User: The target is a PAAR domain-containing protein from Acinetobacter.

Target sequence: MNSFMQQSHKQMKTIIGNIMAKPNFLKDLTFQDLQNLTDDEKAQLLEAEQLYNQQKPKSIYLLAVNGSKTKNGGLVRTLSNNYQLEGVSIACVGDEVLYADGTTSKIISGAGEAYFIDGRAAALVGSRVENGDEVVDTTLYSHTIVLYDDQPKPQNFLNHD

Starting nanobody, numbered sequentially along the chain: QVQLVESGGGLVQAGGSLRLSCAASERTSSRMLMGWFRQAPGKEREFVAAIDWSGRYIDYADSVKGRFTISRDNNKNTISLQMNSLKPEDTAVYYCAASNSIGYIRYSDRYDHWGQGTQVTVSS

A model of the two together, with the target as the first chain:
């Protein structure tokens, strides 16, 4: 299973990453050791580091965007369209959710210190709405927030952690 | 895969300036978080600076704030590091890095792609 984007949609922890010893990678070598490596050896160490990091226990979170849906039938509407990725506006804490009856409520949780956009935390799939609703989908899968289990949680991340 | 190539390293006297560049092989790098790390002899690799795809989210290590400036040019698929007021303790191999992951930008294990490094030496 290599569909990183599908697993990110559900905020799933990978089953591969329970325990791995941390080998010495290119970033861990001394300057003298680096001078002794061929370009091919350096490339192999970089690839091994990427594989090791992909296997570590982690949680993957998707960004909420303009048009993301909520559990109770709301639709996220960004207050600014200036911050786009792949043609969609990234939502933030404080952005509105619009309902069919014309009422609105505000997104109140997000990435916290993990990712600020113009002074506001990015909103995520899983962000809470002030009225008790929750963001549940997105159209943006290419960029994610990855939190490894062996690292401290960012301040104010979803307020549920 | 994205290949990253650093340039601009060299020897400079204390108080001097250098500008590092990192070229990415793929246009897709314009959508990535990118940054600089460095490793001095006998020390672990440390965070220097990072910048997101929009240029609006920027962070610096405390040791370089006010002296170093990270920037990016998505039309050229490059990021740069302007290093002013260089000190001998800035001597290190400097690495460019990139990731589709966001968050914990100071931790090297968040970055999926790395350059092979460029040497910066600051003499007294």
């Amino acid at each position: 299973m290599n569909s990183f984007m599908q697993q990110s949609h559900k905020q799933m922890k990978t089953i591969i990453g329970n325990i791995m010893a941390k080998p010495n990678f290119l970033k861990d070598l001394t300057f003298q050791d680096l001078q002794n490596l061929t370009d091919d050896e350096k490339a192999q160490l970089l690839e091994a580091e990427q594989l090791y990091n992909q296997q570590k226990p982690k949680s993957i979170y998707l960004l909420a965007v303009n048009g993301s849906k909520t559990k109770n039938g709301g639709l996220v509407r960004t207050l600014s369209n200036n911050y786009q990725l792949e043609g969609v506006s990234i939502a933030c804490v404080g952005d509105e959710v619009l309902y069919a009856d014309g009422t609105t409520s505000k997104i109140i949780s997000g990435a916290g210190e993990a990712y600020f956009i113009d002074g506001r935390a990015a909103a995520l799939v899983g962000s809470r709405v002030e009225n008790g609703d929750e963001v549940v989908d997105t159209t943006l899968y290419s960029h994610t927030i990855v939190l490894y289990d062996d690292q401290p949680k960012p301040q104010n991340f979803l307020n549920h952690d | 895969q994205v290949q990253l190539v650093e340039s601009g390293g060299g020897l400079v006297q204390a108080g001097g300036s250098l500008r590092l560049s990192c070229a990415a092989s793929e246009r897709t790098s314009s959508r990535m978080l990118m940054g600089w790390f460095r490793q001095a002899p006998g020390k672990e690799r440390e965070f220097v600076a990072a910048i997101d795809w929009s240029g609006r989210y920027i962070d610096y290590a405390d040791s370089v704030k006010g002296r170093f400036t990270i920037s990016r040019d998505n039309n050229k698929n490059t990021i740069s590091l302007q290093m002013n007021s260089l000190k001998p303790e800035d001597t290190a191999v400097y690495y460019c890095a990139a990731s589709n992951s966001i968050g914990y930008i100071r931790y090297s294990d968040r970055y999926d792609h790395w350059g092979q490094g460029t040497q910066v030496t600051v003499s007294s």

None of these binders has been made or tested, and all structures and binding effects are predictions.

Is the nanobody's S54→F/R110→S variant a predicted gain or loss for binding?

Advisor: Seemingly a large gain, and it becomes the baseline. The starting nanobody has no reliable modelled placement on the target. Now F54, in CDR2, rests against the target's Y83, Q84, L85 and I90, while S110, in CDR3, only grazes target Y148. A phenyl ring suits that largely hydrophobic patch, though this design cannot separate the two mutations.

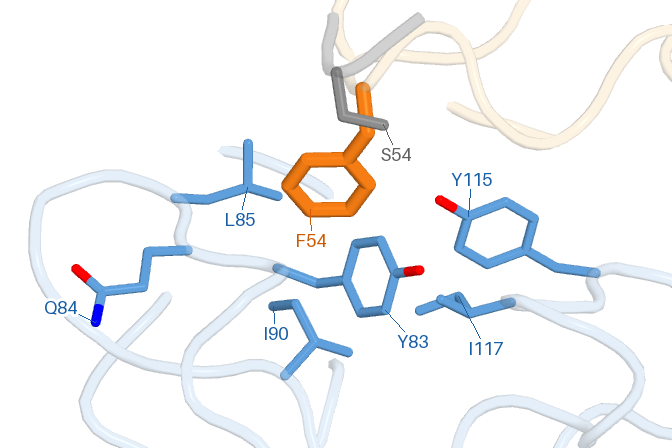
S54→F beside target Y83, Q84, L85 and I90, with the old side chain gray, the new one orange and target residues blue. These views use one predicted model apiece and draw its polar contacts as dashes; the text goes by what most predictions agree on, which may be fewer bonds.

User: True or false: F54→S/R56→G is predicted to outperform the baseline.

Advisor: False, it would underperform, so the baseline stays. Serine at 54 keeps only the contact with target Y83. R56, also in CDR2, hydrogen-bonds to Y83 and forms a salt bridge with target D118, whereas glycine merely brushes D118. Either loss could be responsible.

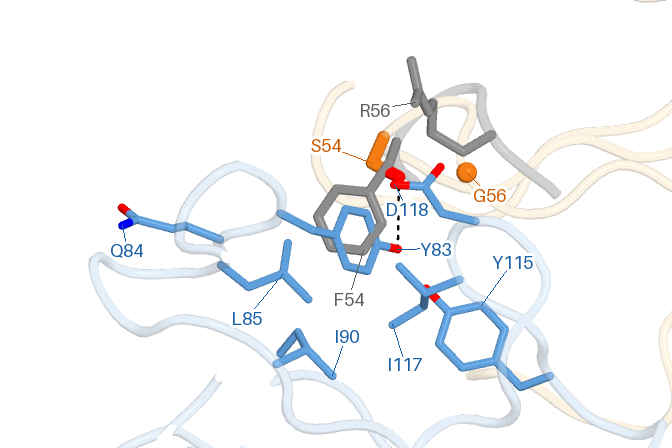
F54→S/R56→G with target Y83, L85, I90 and D118.

User: State whether F54→E/D109→F is favourable or unfavourable for predicted binding.

Advisor: Neither; it looks about neutral and is not kept. E54 touches target Y83 and L85 but loses Q84 and I90. In CDR3, position 109 gives up salt bridges with target K27 and K56, and its new ring lies against Y148 and Q151. One mutation may offset the other, but the contacts do not explain the tie.

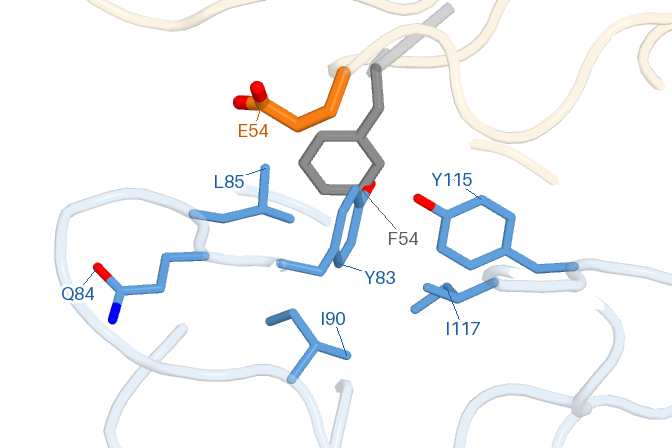
F54→E with target Y83, Q84, L85 and I90.

User: Is predicted binding better after S101→Q, or not?

Advisor: No, it's worse, and serine stays. S101, in CDR3, hydrogen-bonds to target T144 and touches V146. Glutamine keeps only the V146 contact, and in CDR2, F54 loses target I90. The longer side chain may fit poorly so close to the target's strand.

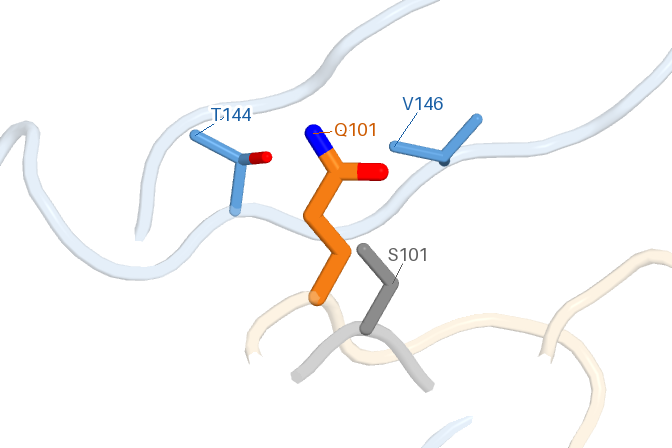
S101→Q with target T144 and V146.

User: Would you expect Y107→S to be a gain or a loss for binding?

Advisor: Seemingly a gain, and this is the new baseline. Y107, in CDR3, hydrogen-bonds to target K56 and leans on Y148 and Q151, while serine only skims Q151. A backbone hydrogen bond between binder N100 and target T144 also disappears. These losses do not explain the improvement; perhaps the loop settles more easily without the bulky ring.

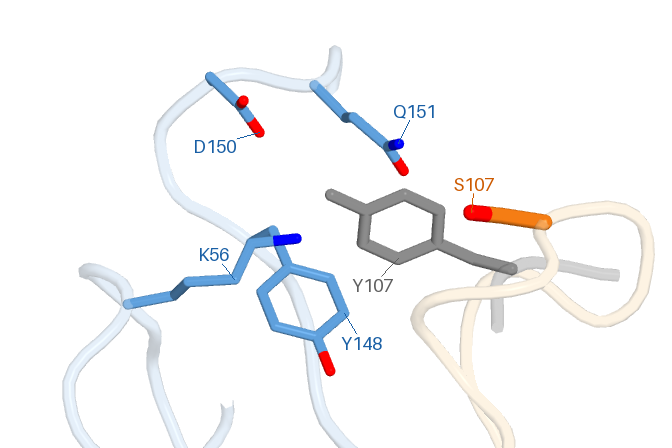
Y107→S with target K56, Y148 and Q151.

User: True or false: Y57→F would beat the baseline in predicted binding.

Advisor: True, it would, and it is carried forward. Y57, in CDR2, lies against target Y115, and phenylalanine reaches F116 as well. Binder R56 also gains contact with target I117, and N100 recovers its backbone bond to T144. Dropping the hydroxyl plausibly lets the ring sit better among the target's aromatic residues.

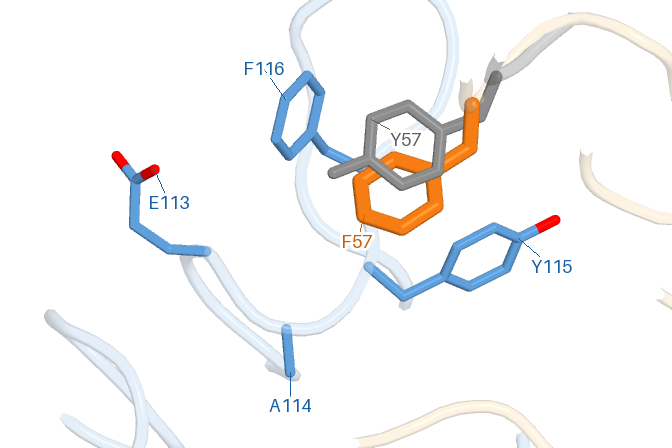
Y57→F with target Y115 and F116.

User: State whether S101→D is expected to be favourable or unfavourable.

Advisor: Strongly unfavourable in the prediction, so it is dropped. In this baseline, serine simply touches target V146. Aspartate adds hydrogen bonds to the side chain and backbone of target T144, but binder N100 loses its backbone bond there and Y104 loses target Y148. Partly burying a charge probably costs more than the new bonds repay. Together with the glutamine result, this suggests that 101 needs a small, neutral residue.

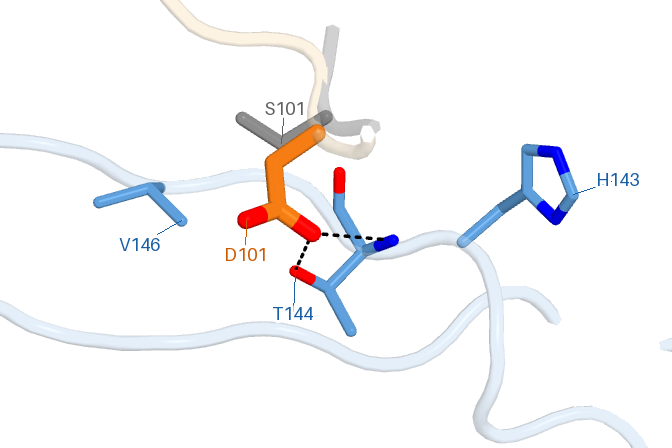
S101→D with target H143, T144 and V146, the old binder overlaid on the new pose.

User: Does modelled binding improve after D109→E, or not?

Advisor: No, it is essentially unchanged, and D109 stays. Aspartate here forms a salt bridge with target K56. Glutamate keeps that and reaches K22 too, while binder S108 gains a hydrogen bond to target K27. Either acid suits these lysines, and extra pairing with flexible, probably water-exposed side chains may be worth little.

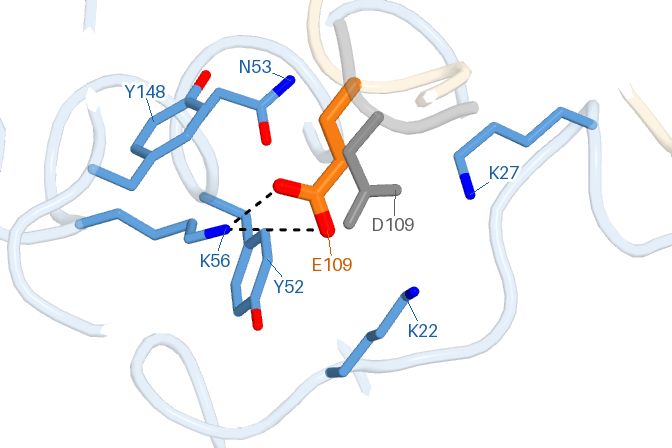
D109→E with target K22, K27 and K56.

User: Does I102→W come out as a predicted gain or loss?

Advisor: Seemingly a large loss, so isoleucine remains. I102, in CDR3, nestles against target Y115 and I145, and its backbone hydrogen-bonds to those of T144 and V146. Tryptophan retains all this and adds a bond to the backbone of A114. However, binder F54 and R56 lose target I117, and F57 loses F116, suggesting that the large indole pushes CDR2 out of place.

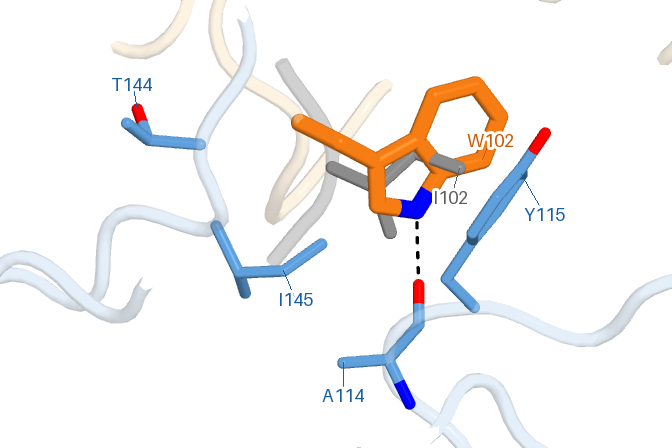
I102→W with target A114, Y115, T144 and I145.

User: True or false: the M32→F variant is expected to bind better than the baseline.

Advisor: True, it is predicted to bind better and takes over as the baseline. M32, in CDR1, makes no consistent contact with the target. Phenylalanine meets target L63, L85, Y115 and H143. Its rigid ring likely fills a hydrophobic space between the surfaces held by CDR2 and CDR3.

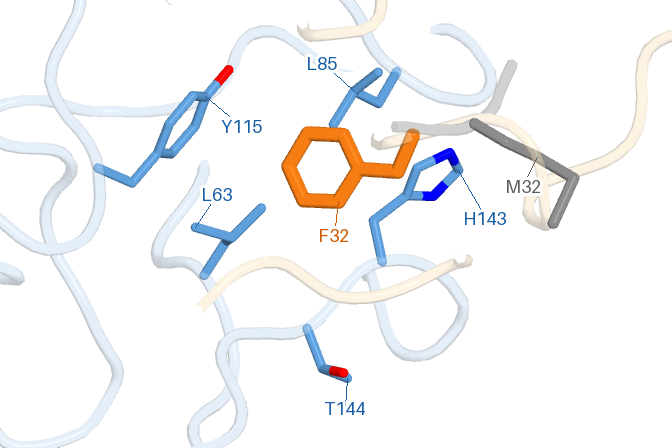
M32→F with target L63, L85, Y115 and H143, the old binder overlaid on the new pose.

User: State whether the prediction for F54→L is favourable or unfavourable.

Advisor: Very unfavourable, and the baseline stands. F54 by now spans target Y83, Q84, L85, I90 and I117, while leucine reaches only Y83 and I117. Binder W53 picks up Y83, Q84 and I90, and R56 loses I117, so the loop appears to rearrange. Hydrophobicity alone seems insufficient, and the ring's flat shape probably matters.

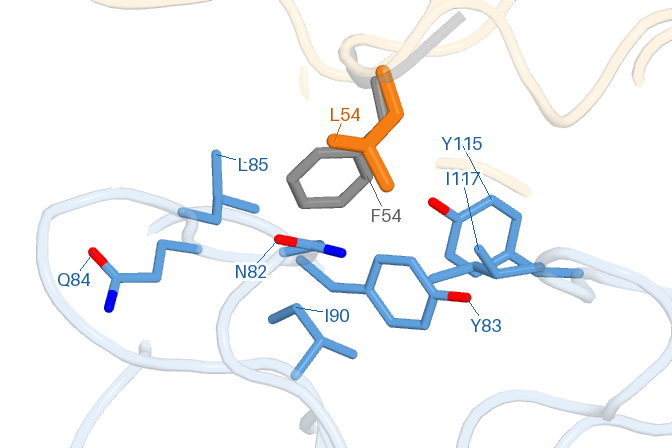
F54→L with target Y83, Q84, L85, I90 and I117.

User: Is binding predicted to be better after D52→G/R56→L, or not?

Advisor: No, it's much worse, and neither mutation is kept. D52, in CDR2, hydrogen-bonds to target Y115, and glycine loses that contact. Leucine at 56 still touches target Y83 and D118, but loses I117 and can form neither the hydrogen bond nor the salt bridge. These polar links probably help hold CDR2 in position, though their separate contributions are unknown.

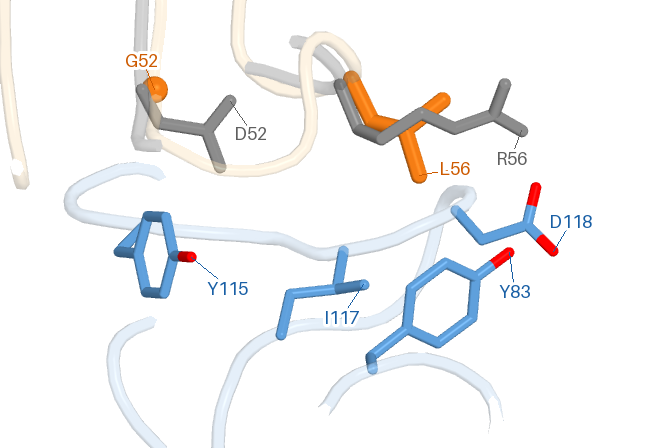
D52→G/R56→L with target Y83, Y115, I117 and D118.

User: In your view, is S110→M a gain or a loss for predicted binding?

Advisor: Seemingly neither; it's a wash, and serine stays. S110 hardly reaches target Y148, whereas methionine settles against it, as does binder D109. The position probably lies at the rim of the interface, where a little extra contact adds little.

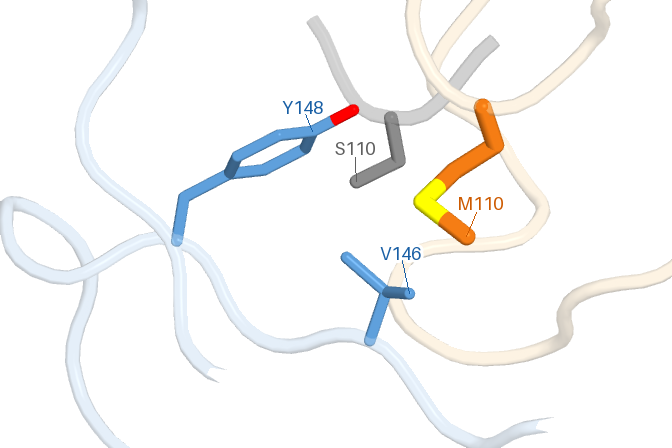
S110→M with target V146 and Y148.

User: True or false: F54→W would outperform the baseline in modelled binding.

Advisor: False, it would underperform and is set aside. Tryptophan touches the same target residues as phenylalanine: Y83, Q84, L85, I90 and I117. The contacts therefore do not explain the drop, although the larger ring may fit less comfortably.

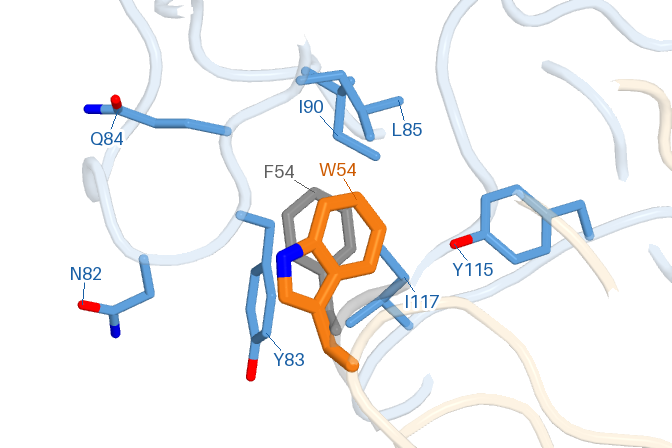
F54→W with target Y83, Q84, L85, I90 and I117.

User: State whether R56→Y/F57→L is computed to be favourable or unfavourable.

Advisor: Markedly unfavourable, so the baseline holds. Y56 preserves the hydrogen bond to target Y83 and the contact with I117, but has no charge to pair with D118. L57 keeps target Y115 and loses F116, and binder F54 slips off I117. The missing salt bridge, the missing ring at 57, or both could account for it.

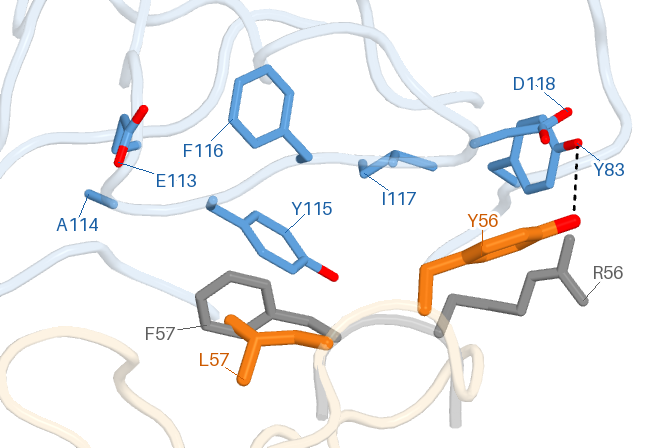
R56→Y/F57→L with target Y83, Y115, F116, I117 and D118.

User: Is expected binding better after F54→S alone, or not?

Advisor: No, it's far worse, and F54 is retained. Serine loses lasting contact with the whole patch around target Y83 and L85. Binder W53 picks up Y83, Q84 and Y115, evidently without making up the difference. This isolates position 54 and suggests that its ring supplied much of the first design's predicted gain.

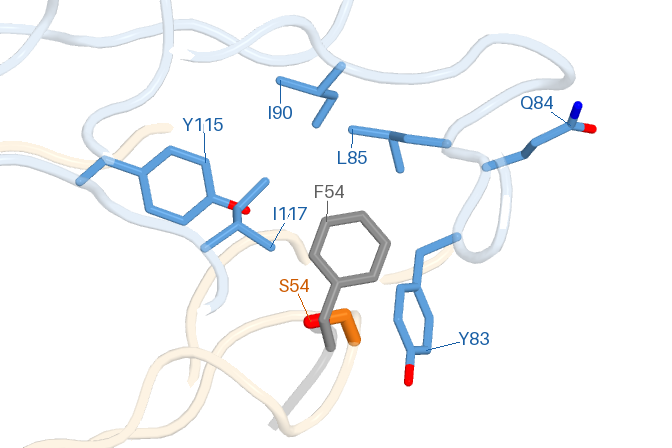
F54→S with target Y83, Q84, L85, I90 and I117.

User: Is F54→Y a gain or a loss for binding, as modelled?

Advisor: Seemingly a large loss, leaving the baseline unchanged. Tyrosine keeps target Y83, Q84, L85 and I117 and adds hydrogen bonds to the backbone of Y83 and Q84, but loses I90. Accommodating the hydroxyl may draw the ring away from its best hydrophobic fit.

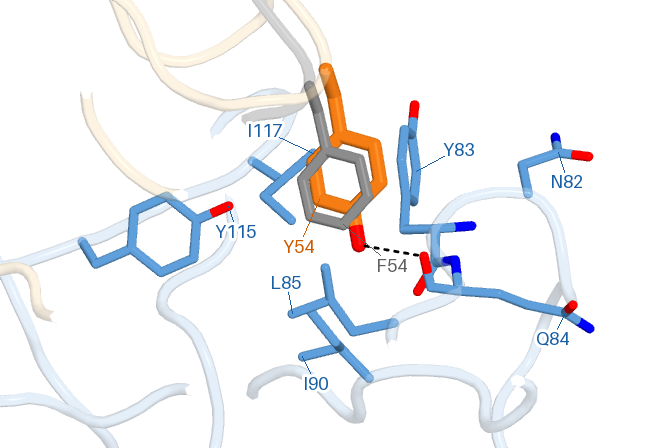
F54→Y with target Y83, Q84, L85 and I90.

User: Which design is best overall, and what does this target want from a binder?

Advisor: The best carries M32→F/S54→F/Y57→F/Y107→S/R110→S. It is predicted to bind far better than the starting nanobody, with a confidently modelled interface.

Final sequence: QVQLVESGGGLVQAGGSLRLSCAASERTSSRFLMGWFRQAPGKEREFVAAIDWFGRFIDYADSVKGRFTISRDNNKNTISLQMNSLKPEDTAVYYCAASNSIGYIRSSDSYDHWGQGTQVTVSS

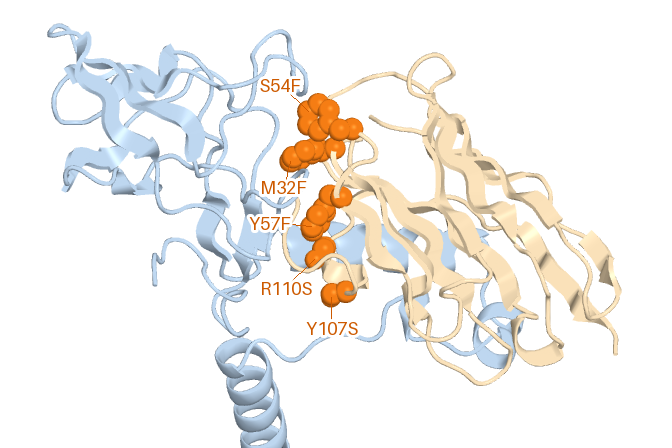
The final complex, with the target pale blue, the binder pale orange and side chains that differ from the start as orange spheres.

The predictions favour phenyl rings on the target's hydrophobic surface: F54 against Y83, L85, I90 and I117, F57 against Y115 and F116, and F32 against L63, L85, Y115 and H143. At 54, serine, leucine, tryptophan and tyrosine each do worse as single mutations, and glutamate ties only alongside another change. Next to these rings, the predictions favour keeping binder D52, bonded to target Y115, and R56, paired with D118, though neither is changed on its own.

In CDR3, binder N100 and I102 form backbone bonds along target T144 to V146. The predictions favour a small, neutral residue at 101, a moderately sized hydrophobe at 102 and serine over tyrosine at 107. Binder Y104 covers target L147, Y148, Q151 and P154, and framework Q39 and R45 touch L29 and K27, but none of these is varied. Position 109 accepts either acid near the target's lysines, and 110 accepts serine or methionine.

The changes to avoid, by these predictions, are added length or charge at 101, bulk at 102 and a ring hydroxyl at 54 or 57. New hydrogen bonds do not appear to compensate for disturbing the surrounding fit.